Designing a minibinder for a Prosthecochloris four helix bundle protein

The target, a four helix bundle protein from Prosthecochloris, or possibly one domain of it: MGQVRPYQYSFEGLDVWHNARKLVLEIYRLTDGFPDSERYGLTSQVRRAVVSVVSNIAEGSARKNKKDQGHFYQMAYSSLMEVAYQLILSVDLGFMDASIHDQLKLNISEISNKLNALYRSCY

The starting binder, 82 residues long: MSKMMEFAKEFISQNIEMAAEEINVTEEDVEIVKNFIDAYRPYLSKEELIEVLKEAKKEFEEKGEEKSAKVAEKLIKKLENE

The two are predicted to dock like this:
């Protein structure tokens, strides 16, 4: 009787939401080390993109209509590809080590596969 | 291939393989993969995506993954017809 329910919102039961939340935390930590000249450039852009991944997953999970859900999961996937592109640029510009990018790519792959499955479940 | 093209090949190949797991791959299954491919359009041209798909198809054929290769071919034709 004394246990707090583990899930307060619809998205808290989705592994992909937790994976994306972890990616947000990693991106913020890593971009803290980017040059200050990028504060309103790549740093701001990649942080906005990765937050959009999480936000779109959360929005999709709250929708009752499967078509609406699918739309948000597709937008989450598009935001994830924007993150992927900006991380590739970060390595090219020397802001991030290739080995760190390789580790992040594993997390991105897991999110990508789970978004694929969620999107397909809407059709 | 550029780094973005190599990234796209890896992730698009995973999407194709997931579609090919179905007993019968439908036009809807192919369209789902196409929707994921469209997420790359801001970063890769149509011609670069066709090249990515051709490389993925070649790799599927070399591994004997005929269903995945057929999905890749359908996607190539969809992009060529745009």
């Amino acid at each position: 009787m004394g246990q707090v329910r583990p899930y307060q919102y619809s998205f808290e039961g989705l592994d992909v939401w937790h994976n994306a939340r972890k990616l947000v935390l990693e991106i913020y930590r890593l971009t803290d080390g980017f040059p200050d000249s990028e504060r309103y450039g790549l740093t701001s852009q990649v942080r906005r993109a990765v937050v959009s991944v999480v936000s779109n997953i959360a929005e999709g999970s709250a929708r009752k209509n499967k078509k609406d859900q699918g739309h948000f999961y597709q937008m989450a996937y598009s935001s994830l590809m924007e993150v992927a592109y900006q991380l590739i640029l970060s390595v090219d510009l020397g802001f991030m080590d290739a080995s760190i990018h390789d580790q992040l790519k594993l997390n991105i792959s897991e999110i990508s596969n789970k978004l694929n499955a969620l999107y397909r479940s809407c059709y | 291939m550029s780094k973005m093209m190599e990234f796209a090949k890896e992730f698009i190949s995973q999407n194709i393989e997931m579609a090919a797991e179905e007993i019968n791959v439908t036009e809807e299954d192919v369209e789902i993969v196409k929707n994921f491919i469209d997420a790359y359009r801001p970063y890769l041209s149509k011609e670069e995506l066709i090249e990515v798909l051709k490389e993925a198809k070649k790799e599927f054929e070399e591994k004997g993954e005929e269903k995945s290769a057929k999905v890749a071919e359908k996607l190539i034709k969809k992009l060529e017809n745009e």

The site is a helical surface where the target's Tyr77, Met81, Tyr85, Ile88 and Tyr119 lie among polar residues such as Ser109, Ser112, Asn116 and Arg120. The binder meets it mainly with its first two helices. All structures and binding outcomes here are computed, not measured. Each variant is made from and compared with the reference, the best design so far.

Binder Tyr40, in helix 2, hydrogen-bonds to target Tyr77 and rests against Met81. What does p.Tyr40His do? Predicted affinity falls sharply, and no reliable binding arrangement emerges. In these surroundings, the smaller ring probably cannot replace the packing of tyrosine.

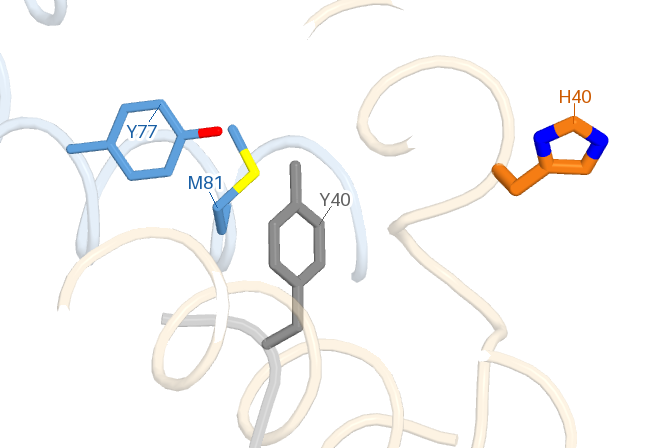
The p.Tyr40His variant is overlaid on the reference pose, with the old side chain gray, the new one orange, and target Tyr77 and Met81 blue. These views use one predicted model apiece and draw its polar contacts as dashes; the text goes by what most predictions agree on, which may be fewer bonds.

In binder helix 1, Met18 lies against target Asn116. How does p.Met18Lys fare? It is predicted to bind far worse and cannot be placed with confidence. The added positive charge may be unwelcome so near target Arg120.

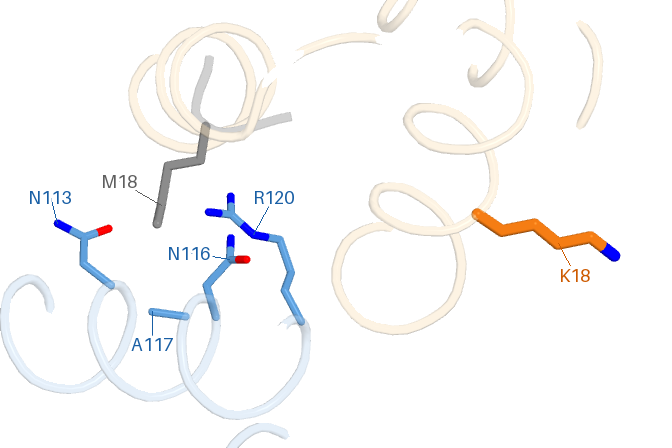
Here p.Met18Lys is laid onto the reference pose beside target Asn113, Asn116, Ala117 and Arg120.

Binder Lys3, early in helix 1, touches target Ile88 and forms a salt bridge with Asp92. What follows from p.Lys3Arg? The modelled interaction gets stronger, and this variant becomes the reference. Arginine keeps the charge and the Ile88 contact but shows no salt bridge in this model, so the contacts do not explain the gain.

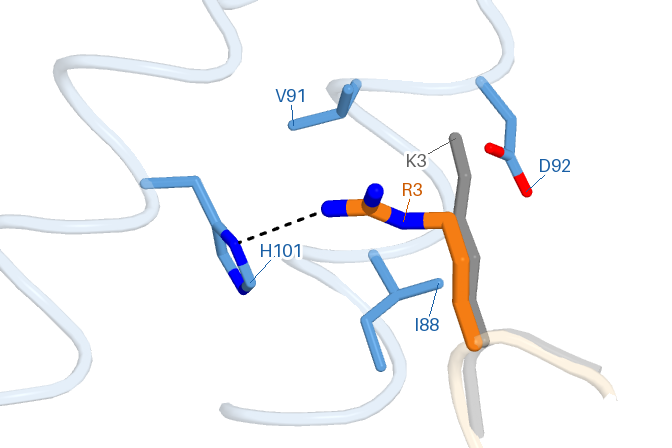
The p.Lys3Arg substitution appears with target Ile88, Val91, Asp92 and His101.

From binder helix 2, Asn35 hydrogen-bonds to target Tyr119 and has a backbone hydrogen bond with target Gln74. What is the effect of p.Asn35His? The predicted effect is negative. Histidine leans on Tyr119 without either bond, and binder Ala39 loses touch with target Met81. Ring contact seems a poor exchange for the amide's bonding.

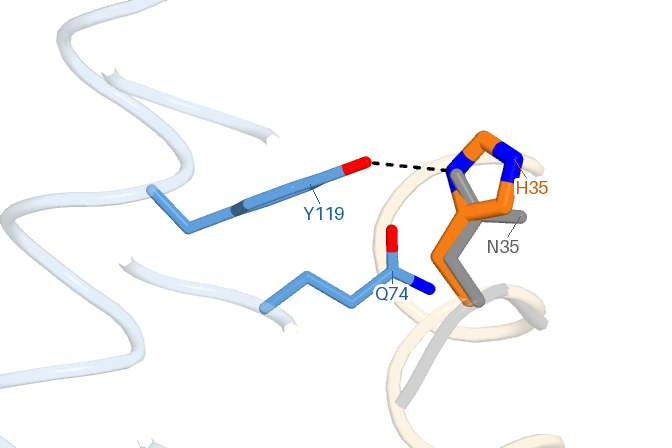
Target Gln74 and Tyr119 are drawn around p.Asn35His.

Binder Ala19, in helix 1, only grazes target Arg120. What happens with p.Ala19Val? The modelled interaction gets much weaker, leaving no dependable complex. Branched valine may crowd its neighbours or suit the helix less well than alanine.

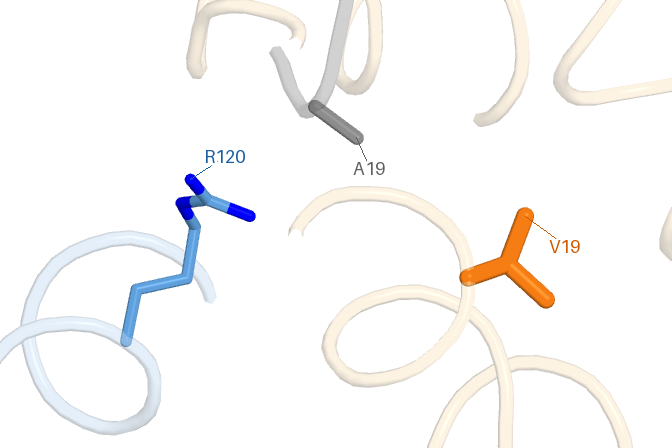
An overlay on the reference pose shows p.Ala19Val near target Arg120.

Asn15 of binder helix 1 hydrogen-bonds to target Tyr77 and Asn116. How does p.Asn15His compare? Predicted affinity rises, and His15 joins Arg3 in the reference. The ring keeps those bonds, adds one to target Ser112 and nestles against the same residues, although binder Ala39 parts from target Met81. Histidine probably fills this polar patch more fully.

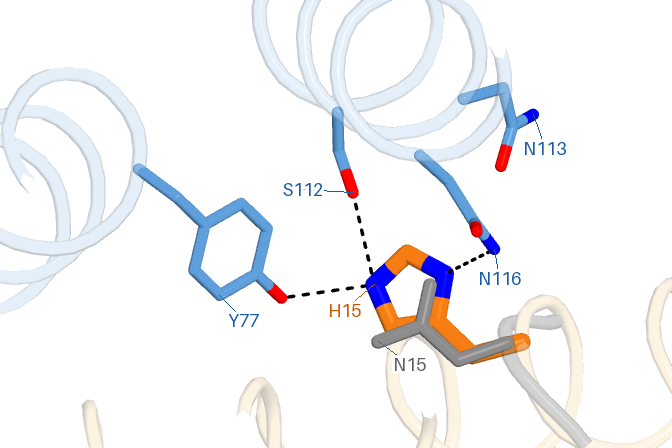
The p.Asn15His substitution is shown among target Tyr77, Ser112, Asn113 and Asn116.

Next door, binder Gln14 hydrogen-bonds to target Ser109. Where does p.Gln14Glu lead? Predicted affinity is about unchanged, so the reference keeps glutamine. Glutamate gives up the bond and touches target Asn113, suggesting that this bond is not decisive.

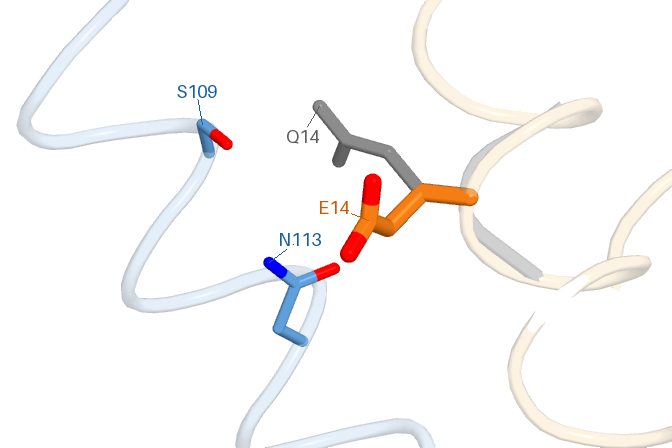
Target Ser109 and Asn113 accompany p.Gln14Glu.

Binder Phe11, in helix 1, contacts target Lys105, Ile108, Ser109 and Ser112. In binder helix 2, Glu28 has no lasting partner, while Tyr40 still meets target Tyr77 and Met81. What comes of p.Phe11Ile/p.Glu28Val/p.Tyr40His? The variant is predicted to bind better, and all three substitutions are carried forward.

Ile11 touches only target Ser109, Val28 reaches target Tyr123, and His40 hydrogen-bonds to target Tyr77 and Tyr85 while lying against Met81. Binder Phe7 trades target Lys105 for Tyr85 and Ile108, binder Met4 gains target Leu89, and binder Tyr43 loses Met81. His40 alone was strongly unfavorable in the starting design, so its value appears to depend on context. A smaller residue 11 may let the helices settle differently, but no single substitution can take the credit.

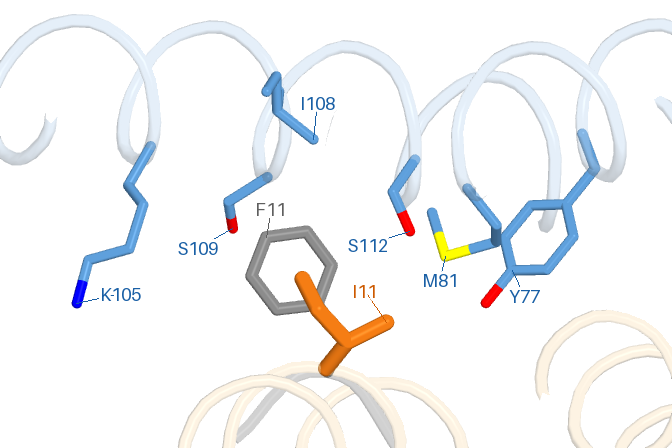
The p.Phe11Ile substitution is seen with target Tyr77, Met81, Lys105, Ile108, Ser109 and Ser112.

Binder Met4, in helix 1, covers target Tyr85, Ile88 and Leu89. Binder His15 and His40 both hydrogen-bond to target Tyr77, among other partners. How does p.Met4Val/p.His15Leu/p.His40Ile perform? Predicted affinity falls steeply, with no trustworthy placement. Losing the histidines' hydrogen bonds is a plausible cause, though the shorter residue 4 may contribute.

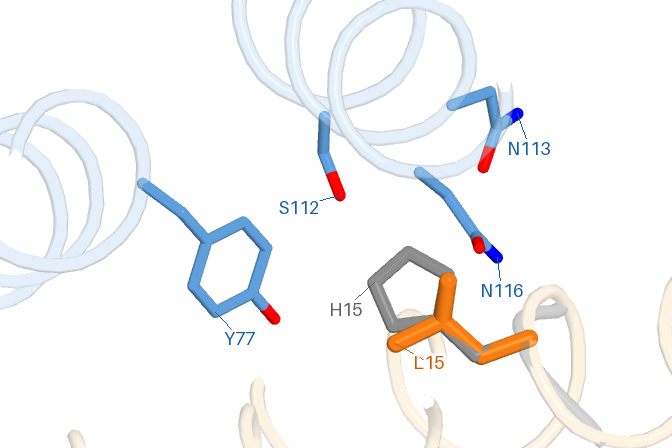
Superimposed on the reference pose, p.His15Leu appears with target Tyr77, Ser112, Asn113 and Asn116.

Phe7 of binder helix 1 sits among target Met81, Ala84, Tyr85, Ile88 and Ile108. Binder Ala19 skims target Arg120, and Ile32 of binder helix 2 meets target Tyr119, Arg120 and Tyr123. What does p.Phe7Met/p.Ala19Ser/p.Ile32Leu bring? The modelled interaction gets weaker. Ser19 and Leu32 keep their predecessors' partners, but Met7 misses Met81 and Ile108. Binder Ile11 shifts from target Ser109 to Met81, and binder Gln14 and Met18 gain contacts. The lost aromatic ring is the likeliest cause, though it is not tested alone.

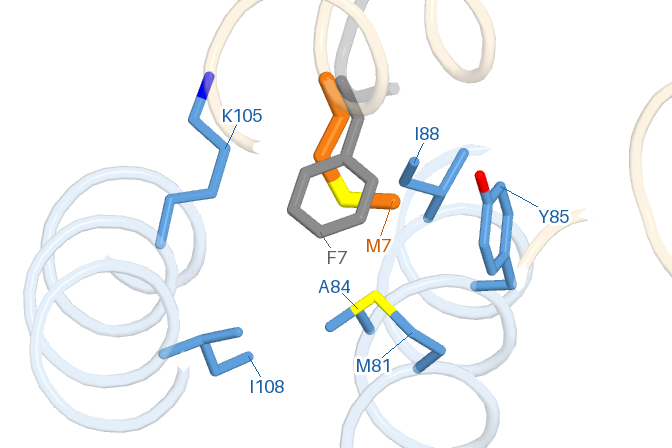
Target Met81, Ala84, Tyr85, Ile88, Lys105 and Ile108 surround p.Phe7Met.

Binder Phe36, in helix 2, presses against target Tyr77, Asn116 and Tyr119. What results from p.Phe36Ala? The variant is predicted to bind worse. Ala36 retains only Tyr77, and contacts elsewhere are both gained and lost. A methyl group presumably leaves a gap where the ring spanned the two tyrosines.

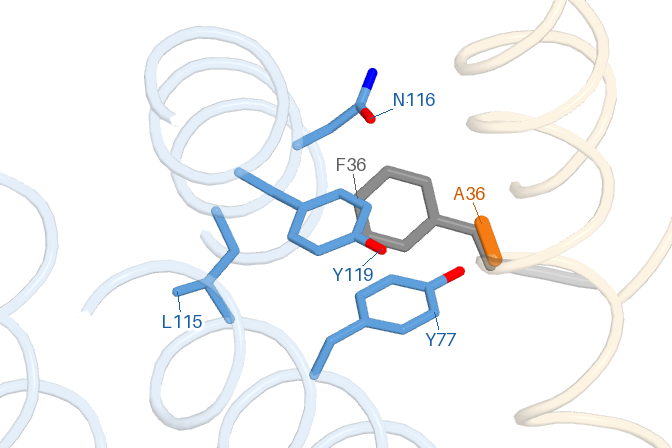
The p.Phe36Ala substitution is drawn with target Tyr77, Leu115, Asn116 and Tyr119.

Binder Met18 now lies along target Asn113 and Asn116. What about p.Met18Ala? The predicted effect is roughly neutral, and the reference stands. Alanine merely brushes target Asn116 and Arg120. Methionine's packing thus seems dispensable, which suggests that the earlier lysine introduced something harmful, perhaps its charge.

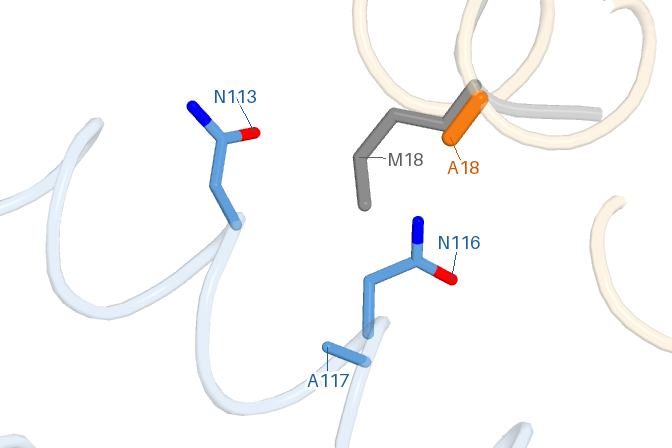
This view shows p.Met18Ala with target Asn113, Asn116 and Ala117.

In binder helix 1, Ile12 has no consistent target contact, and Gln14 now hydrogen-bonds to target Ser109 and Asn113. Ala39 of binder helix 2 abuts target Tyr77 and Ser78. How does p.Ile12Leu/p.Gln14Gly/p.Ala39Gln turn out? The predicted effect is strongly negative, and the binder's position becomes uncertain. Glycine may loosen helix 1, or glutamine may be too large at position 39, but these explanations cannot be separated.

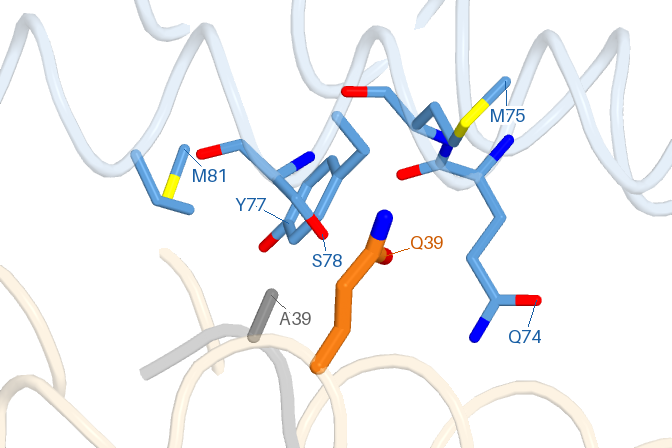
Laid onto the reference pose, p.Ala39Gln is shown with target Gln74, Met75, Tyr77, Ser78 and Met81.

Along binder helix 1, Met4 contacts target Tyr85, Ile88 and Leu89, Ala8 just reaches target Tyr85, and Gln14 bonds to target Ser109 and Asn113. What is expected of p.Met4Ile/p.Ala8Glu/p.Gln14Arg? It is predicted to bind far worse, with no credible complex to inspect. Branching at position 4 or a charge at position 8 could disturb the hydrophobic patch, and a role for Arg14 cannot be excluded.

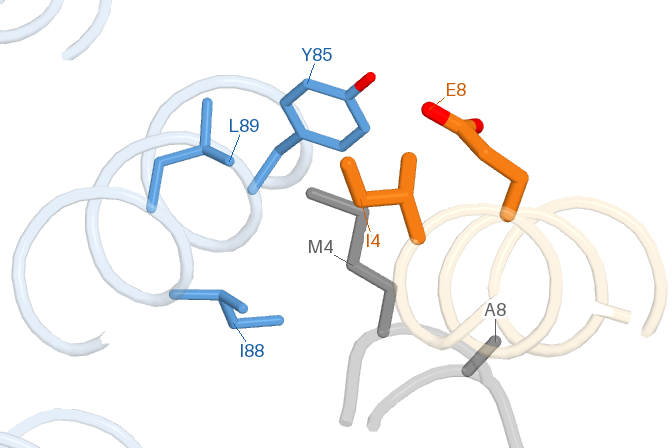
Both p.Met4Ile and p.Ala8Glu appear beside target Tyr85, Ile88 and Leu89.

Binder Glu10, in helix 1, currently has no regular partner. Binder His15 bonds to target Tyr77, Ser112 and Asn116, and binder Ala39 touches target Tyr77 and Ser78. What does p.Glu10Val/p.His15Val/p.Ala39Val change? Predicted affinity falls. Val10 scarcely reaches target Ser109, Val15 only rests on Asn116, and Val39 adds target Met81. Nonpolar contacts gained here and nearby probably do not repay the lost hydrogen bonds, although position 15 is not isolated.

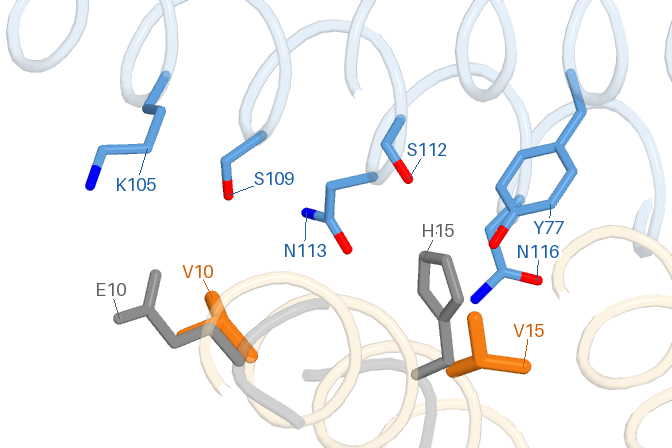
The substitutions p.His15Val and p.Glu10Val are shown with target Tyr77, Lys105, Ser109, Ser112, Asn113 and Asn116.

Binder Ile32 fits against target Tyr119, Arg120 and Tyr123. What is the outcome of p.Ile32Glu? The modelled interaction gets weaker. Glutamate keeps Tyr119 and forms a salt bridge with Arg120, but loses Tyr123. Nonpolar coverage seems to be worth more here than an ion pair.

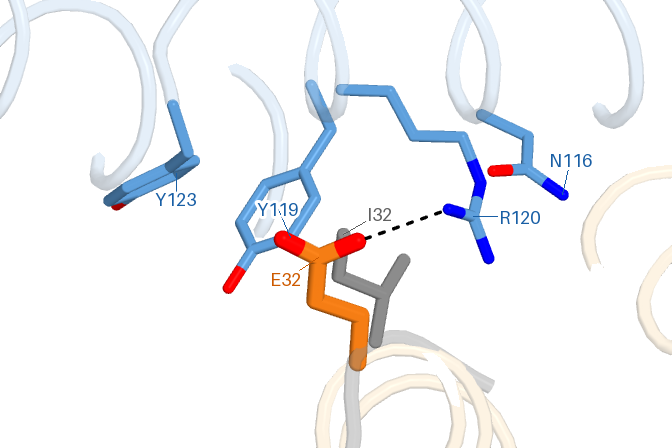
Target Asn116, Tyr119, Arg120 and Tyr123 frame p.Ile32Glu.

The best design overall carries p.Lys3Arg/p.Phe11Ile/p.Asn15His/p.Glu28Val/p.Tyr40His. It is predicted to bind far better than the start, with a confidently modelled interface.

Its sequence: MSRMMEFAKEIISQHIEMAAEEINVTEVDVEIVKNFIDAHRPYLSKEELIEVLKEAKKEFEEKGEEKSAKVAEKLIKKLENE

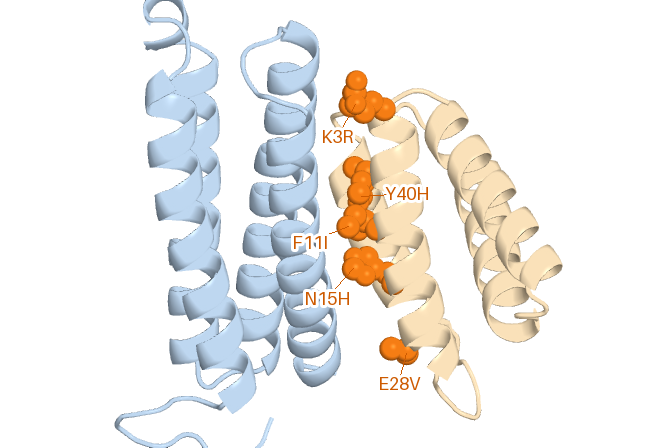
The whole final complex has the target pale blue and the binder pale orange, with side chains that differ from the start as orange spheres.

The predictions favor a binder with hydrogen bonding at the centre and nonpolar packing on either side. Binder His15 and His40 bond around target Tyr77, though His40 is favored only in a design that also has Arg3, Ile11, His15 and Val28. On one side, binder Met4 and aromatic Phe7 cover the patch around target Tyr85 and Ile88, and Arg3 pairs with target Asp92 in the final model. On the other, binder Phe36, Ile32 and Val28 cover target Tyr119 and Tyr123, with the amide of Asn35 bonding to Tyr119. Binder Glu22 and Asp29 supply salt bridges to target Arg120.

Binder position 14 tolerates glutamate, and position 18 tolerates alanine. The predictions argue against lysine at 18, valine at 19, glutamate at 32, histidine at 35 and alanine at 36. Less certainly, since the evidence comes from combined substitutions, they also disfavor losing the ring at 7 or placing an aliphatic side chain at 15.